Designing a minibinder for a helix-turn-helix protein

The target is a helix-turn-helix protein from Pseudomonadota, possibly a single domain of a longer chain.

Target sequence: MLTHRLKEARIRAGLSQERLGILAGIDEATASPRMNQYERGTHAPDFSLACKFAEVLNVPACYFYTVDDELAELTLSWVKLSCADKEKLLAQVKASIT

The site consists of the target's Lys7, Glu8, Arg10, Ile11, Arg12, Gln17, Glu39, Arg40, Glu73 and Lys80, all in helices, together with Gly14, Leu15 and Ser16 in a loop. The binder is a 78-residue miniprotein that faces this site with its first and second helices.

Starting binder: SALFAGASAEEFEDLMEDAALEALRSLDSGRAREEVVRVYRRHIRALRANAGSPREMERIYRDFRRYLARLRRRLASQ

All structures and binding changes described here come from computer prediction, and none has been measured. Each candidate is made from the template, meaning the best design so far, and is compared with it. Mutations are always in the binder.

1. What is the predicted binding outcome of Glu17His? In the binder's first helix, Glu17 forms salt bridges with the target's Lys7 and Arg10, rests against Ile11 and lies near the like-charged Glu39. The outcome is a reduction, and the starting design remains the template. The candidate cannot be placed on the target with confidence, so its contacts are unknown. Histidine has no negative charge to offer lysine and arginine, which probably explains the loss.

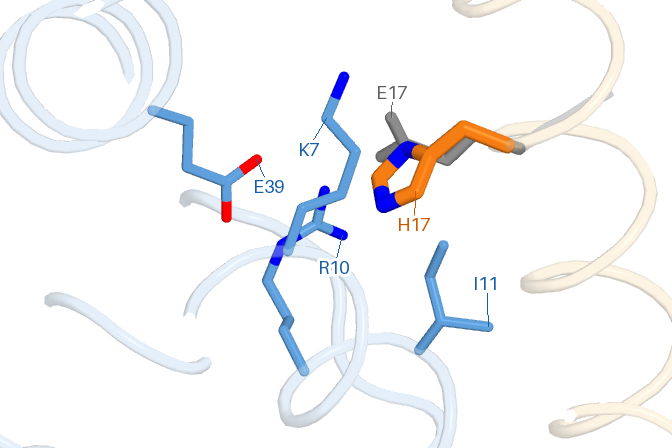
Glu17His overlaid on the template's pose near the target's Lys7, Arg10, Ile11 and Glu39, with the old side chain gray, the new one orange and target residues blue. Throughout, dashed lines are the polar contacts of just the one model drawn; the discussion ignores those that don't recur across predictions.

2. Val37 in the second helix packs against the target's Glu8 and Arg12. Does the Val37Ser candidate retain, exceed or fall short of the template's modelled binding? It falls short, and no dependable pose emerges. Valine's branched hydrocarbon can lie against the carbon stems of charged side chains, and the smaller, polar serine likely gives up that packing.

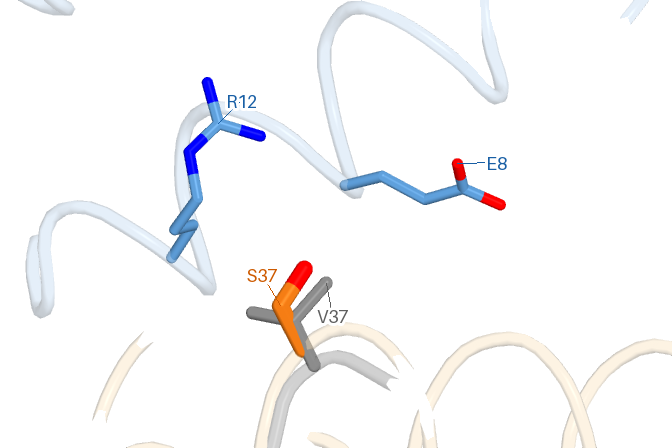
Val37Ser beside the target's Glu8 and Arg12.

3. Would Glu17Ser, replacing the glutamate that pairs with the target's Lys7 and Arg10, strengthen the binder's predicted grip? No, it weakens the grip and leaves the binding position uncertain. Serine can form hydrogen bonds, but it is short and uncharged, so it seems a poor substitute for a carboxylate reaching toward basic residues.

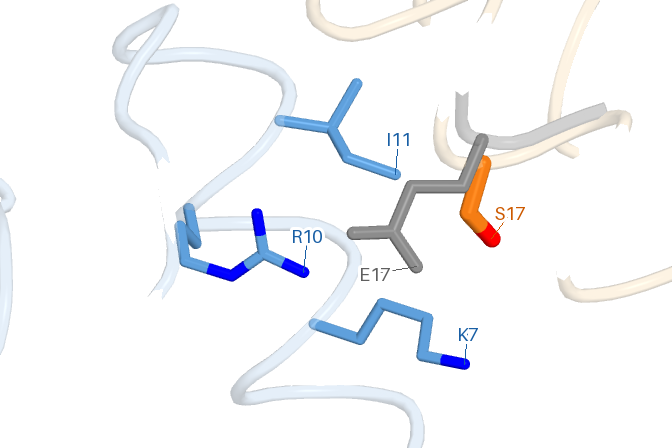
Glu17Ser overlaid on the template's pose, with the target's Lys7, Arg10 and Ile11.

4. How does computed binding respond to Glu10Leu, Glu34Ala and Arg48Gln together? Glu10 in the first helix only grazes the target's Arg40. In the second helix, Glu34 forms a salt bridge with the target's Arg12, while Arg48 has no lasting contact. Binding declines, with no reliable arrangement of the complex. Losing the charge at position 34 is the most obvious suspect, although the three mutations cannot be judged separately.

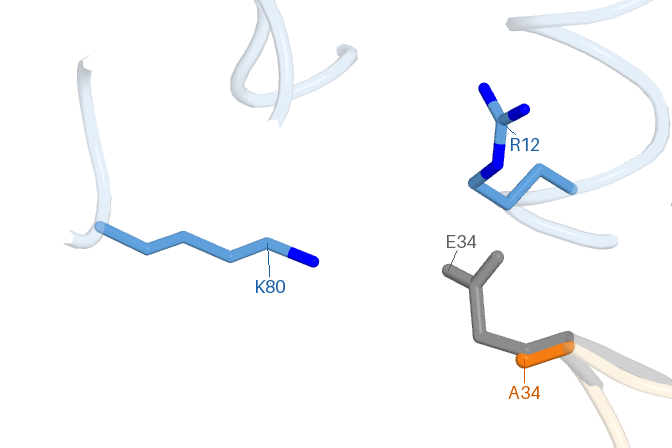
Glu34Ala overlaid on the template's pose, with the target's Arg12 and Lys80.

5. Ala2 lies in a binder loop with no steady hold on the target, whereas Glu17 engages the target's Lys7, Arg10 and Ile11. Is a candidate with Ala2Pro and Glu17Ala expected to match, surpass or trail the template in binding? It trails, and its placement is unresolved. Alanine cannot form salt bridges, which fits the earlier results at position 17, though the proline's share is unknown.

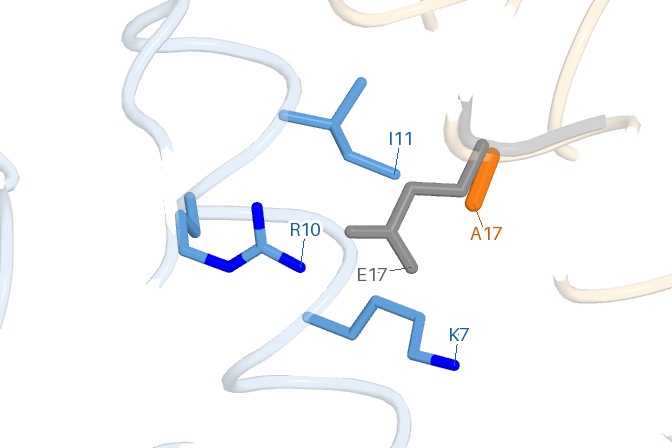
Glu17Ala overlaid on the template's pose, with the target's Lys7, Arg10 and Ile11.

6. Would Arg33Leu with Glu34Met tighten the modelled grip? Arg33 in the second helix brushes the target's Arg12, Ala13 and Gly14, and Glu34 pairs with Arg12. No, the grip loosens, and no trustworthy pose is found. Both replacements are hydrophobic, and neither can balance the charge of the target's arginine. The lost salt bridge is a plausible cause, but the leucine may also contribute.

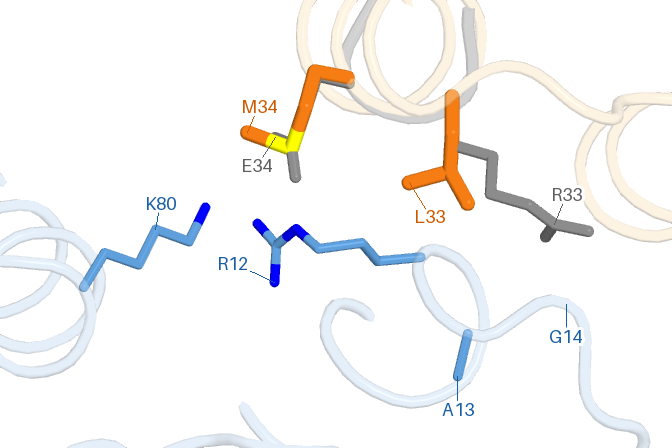
Arg33Leu and Glu34Met overlaid on the template's pose, with the target's Arg12, Ala13, Gly14 and Lys80.

7. What happens to predicted binding with Ala20Ser, Glu34Arg and Arg41Leu? Ala20 in the first helix lightly touches the target's Ile11, and Glu34 pairs with Arg12. Arg41 in the second helix forms salt bridges with the target's Glu8 and Glu73 while lying near the like-charged Arg12. Binding drops, and the candidate has no convincing position. Arginine at 34 would set a positive charge against Arg12, and leucine at 41 would leave the target's glutamates without their partner. Either could be costly, as could the serine.

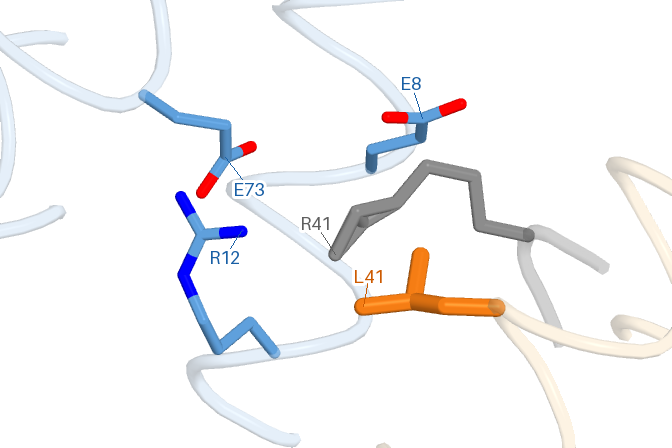
Arg41Leu beside the target's Glu8, Arg12 and Glu73.

8. Ala20 makes only glancing contact with the target's Ile11. Does Ala20Phe keep, raise or lower the expected binding? It lowers it, and the docking becomes uncertain. Phenylalanine and isoleucine are chemically compatible, but the ring may simply be too large for the space between the binder's helix and the target.

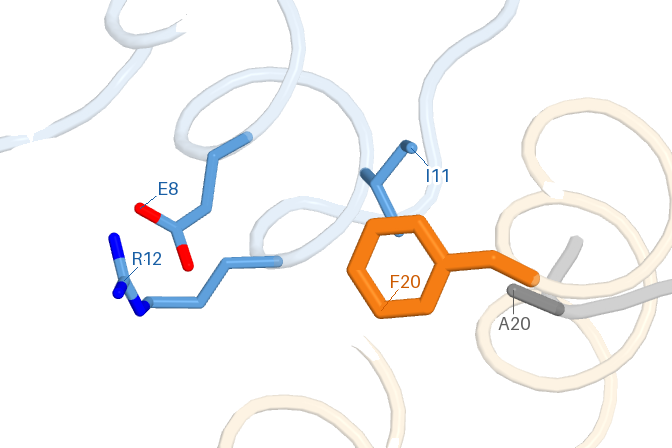
Ala20Phe overlaid on the template's pose, with the target's Glu8, Ile11 and Arg12.

9. Would Leu21Val with Glu34Asp give a firmer predicted hold? Leu21 in the first helix rests on the target's Gly14, and Glu34 pairs with Arg12. Yes, binding strengthens, and this candidate becomes the template. Val21 packs against the target's Ile11 as well as Gly14, and Asp34 keeps the salt bridge to Arg12 while adding one to Lys80. The binder's Leu24 and Arg33 now pack against Arg12, and Arg41 is no longer close to that like charge. Both mutations shorten a side chain while preserving its chemistry, perhaps letting the helices seat better, but neither can take the credit alone.

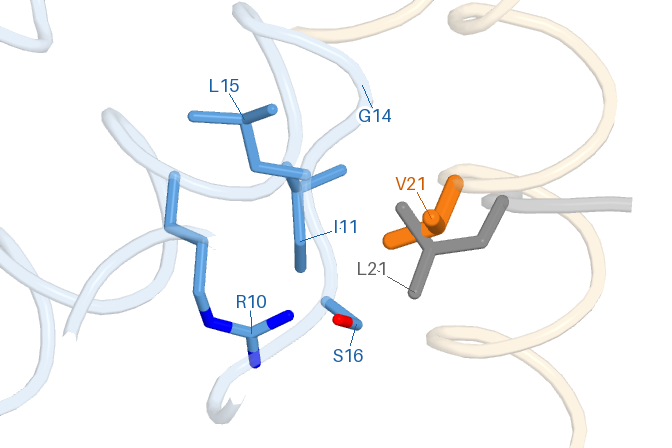
Leu21Val beside the target's Arg10, Ile11, Gly14, Leu15 and Ser16.

10. What is the computed effect on binding of Glu17Arg with Val21Ala? Glu17 still pairs with the target's Lys7 and Arg10, and Val21 covers Ile11 and Gly14. The effect is a large reduction, with no credible pose. Arginine would face residues of its own charge, and alanine would offer less surface for packing, so both may play a part.

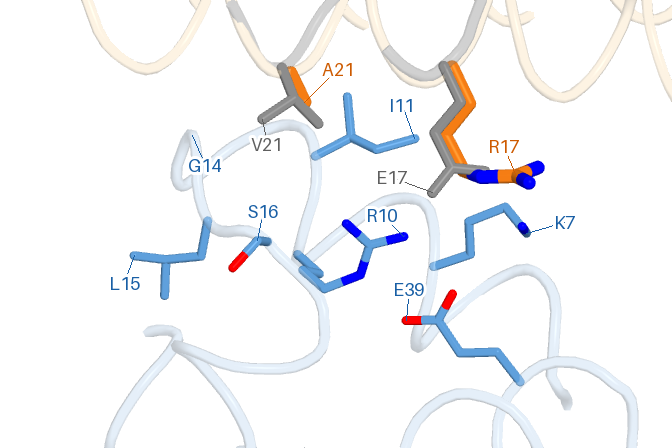
Glu17Arg and Val21Ala overlaid on the template's pose, with target residues including Lys7, Arg10, Ile11 and Gly14.

11. Glu17 is salt-bridged to the target's Lys7 and Arg10, and Asp34 to its Arg12 and Lys80. With Glu17Lys and Asp34Asn, does predicted binding equal, exceed or fall below the template's? It falls below. The binder adopts a different pose, in which neither Lys17 nor Asn34 keeps steady contact with the target. Reversing one negative charge and neutralizing the other probably removes the attraction that favors the template's orientation.

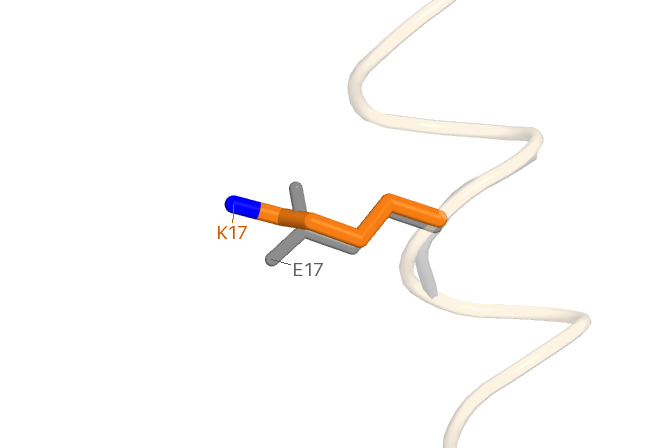
Glu17Lys, with the earlier binder overlaid on the candidate's pose.

12. Would Glu17Asn, Ala20Gly and Arg41Tyr improve the modelled grip? The original residues respectively pair with the target's Lys7 and Arg10, skim Ile11, and pair with Glu8 and Glu73. No, the grip weakens sharply, and the complex cannot be modelled with confidence. Both helices lose a charged contact residue, and glycine tends to destabilize a helix, so several causes are possible.

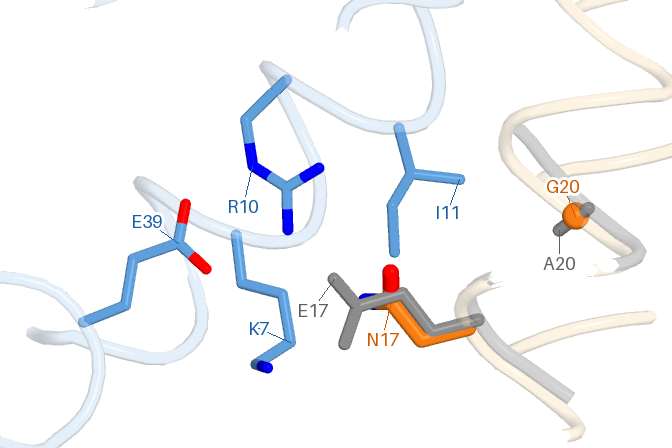
Glu17Asn and Ala20Gly overlaid on the template's pose, with the target's Lys7, Arg10, Ile11 and Glu39.

13. What does Val21Tyr do to predicted binding, given that the valine sits against the target's Ile11 and Gly14? It causes a large reduction, leaving no reliable pose. Glycine has no side chain, so the binder here approaches the target's backbone. Leucine and valine are both accommodated, but tyrosine's long, rigid ring likely does not fit.

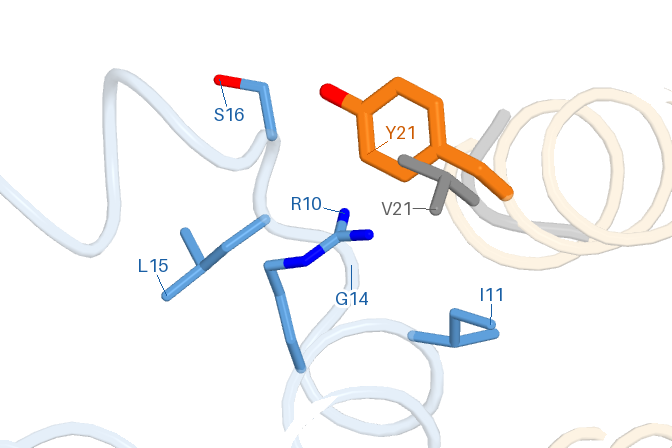
Val21Tyr beside the target's Arg10, Ile11, Gly14, Leu15 and Ser16.

14. Does Glu17Ala alone, at the residue contacting the target's Lys7, Arg10 and Ile11, retain, exceed or fall short of the current template's computed binding? It falls far short, and the binder's position is again in doubt. With no accompanying proline, the loss belongs to position 17. Pairing with Lys7 and Arg10 apparently matters much more than any repulsion from the target's nearby Glu39.

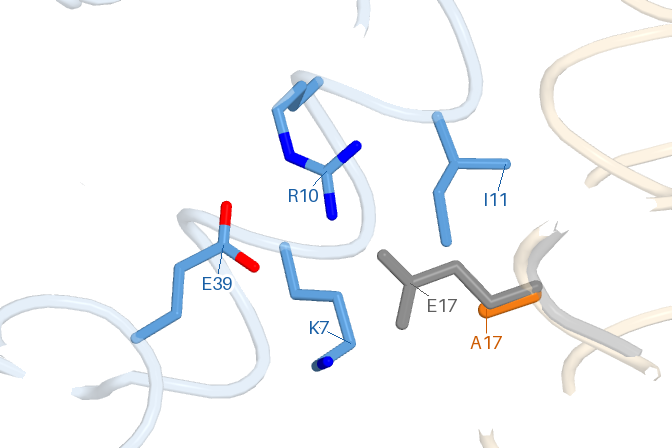
Glu17Ala overlaid on the template's pose, with the target's Lys7, Arg10, Ile11 and Glu39.

15. Would Ala2Pro, Asp14Glu and Gly30Asp strengthen the predicted grip? Neither Ala2 in the loop nor Asp14 in the first helix has steady target contact, and Gly30 in the second helix just reaches the target's Arg12. Yes, binding strengthens, and all three mutations pass into the template. Asp30 forms salt bridges with the target's Arg12 and Lys80, while Pro2 and Glu14 still make no lasting contact. Another carboxylate beside these basic residues is the likeliest explanation, although Gly30Asp is never tested alone.

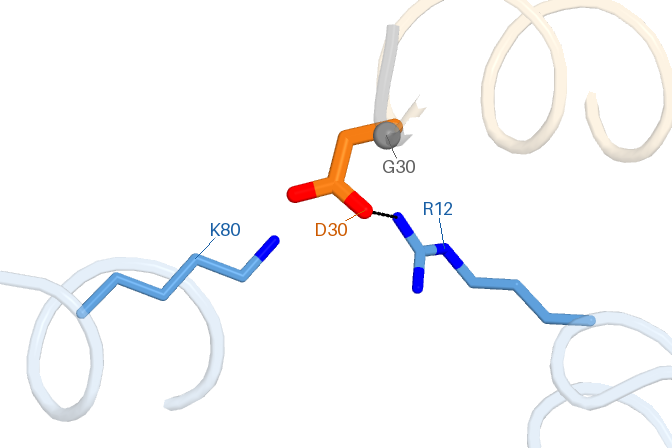
Gly30Asp beside the target's Arg12 and Lys80.

16. Leu24 in the first helix packs against the target's Ile11 and Arg12. What is the modelled binding outcome of Leu24Ser? An improvement, and the serine joins the template. Ser24 forms a hydrogen bond to the backbone of Ile11 and still packs against Arg12, while the binder's Glu17 gains packing against the target's Lys7. The hydroxyl probably satisfies a backbone polar group that leucine could only cover, and its small size may allow a closer approach.

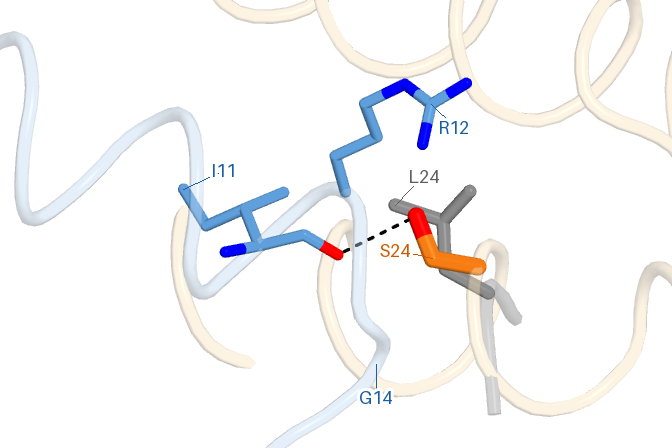
Leu24Ser beside the target's Ile11, Arg12 and Gly14.

17. Ala20 grazes the target's Ile11, Arg33 lies against its Arg12, and Arg41 pairs with its Glu8 and Glu73. Do Ala20Val, Arg33Met and Arg41Gln together preserve, increase or diminish expected binding? They diminish it greatly, and no dependable pose remains. Glutamine cannot replace arginine's charge, and valine may crowd position 20, but the contribution of each mutation is unresolved.

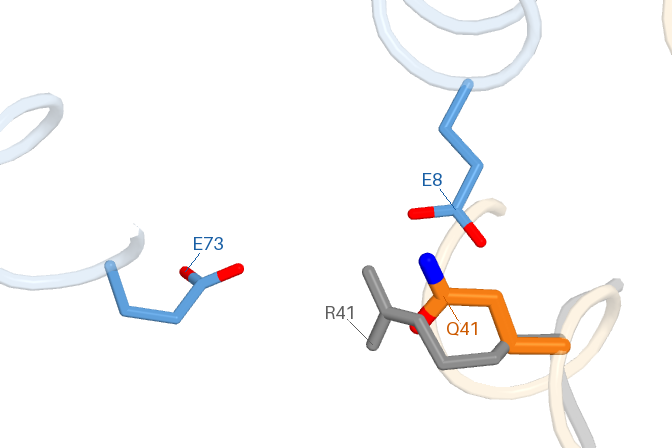
Arg41Gln overlaid on the template's pose, with the target's Glu8 and Glu73.

The best design overall is candidate 16, which carries Ala2Pro, Asp14Glu, Leu21Val, Leu24Ser, Gly30Asp and Glu34Asp. It is predicted to bind far better than the starting design, with a confidently modelled interface.

Final binder: SPLFAGASAEEFEELMEDAAVEASRSLDSDRARDEVVRVYRRHIRALRANAGSPREMERIYRDFRRYLARLRRRLASQ

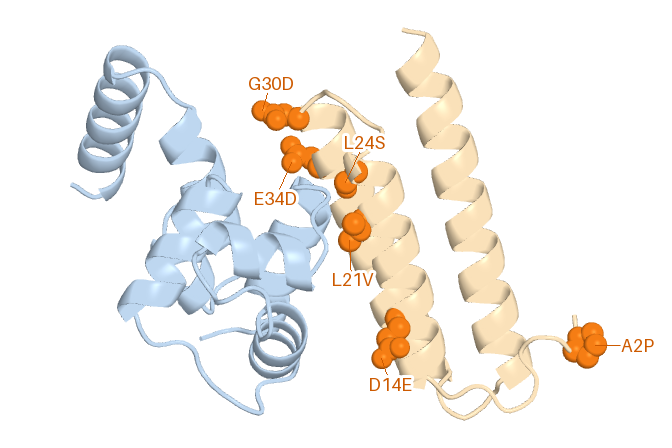
The whole final complex, with the target pale blue, the binder pale orange and side chains that differ from the start shown as orange spheres.

What does this target want from a binder? The predictions favor well-placed charges around a compact contact with its Ile11 and Arg12. Binder position 17 needs glutamate facing the target's Lys7 and Arg10, since every neutral or positive replacement tried fares worse. Aspartates at 30 and 34 suit the target's Arg12. Their links to Lys80 appear along the way but not in the final model, so they are less certain. Arg41 supplies the positive partner for the target's Glu8 and Glu73, and Arg33 packs against Arg12, though both are only ever replaced alongside other residues.

For close fit, the predictions favor valine at 21 against the target's Ile11, Gly14 and Leu15, serine at 24 bonded to the Ile11 backbone, and valine at 37 against Glu8 and Arg12. The binder's Tyr40 also packs against Ile11 but is never varied, and no candidate that replaces Ala20 improves. The changes to avoid are removing or reversing the salt-bridging charges, placing aromatic rings at 20 or 21, and trading Val37 for a small polar side chain.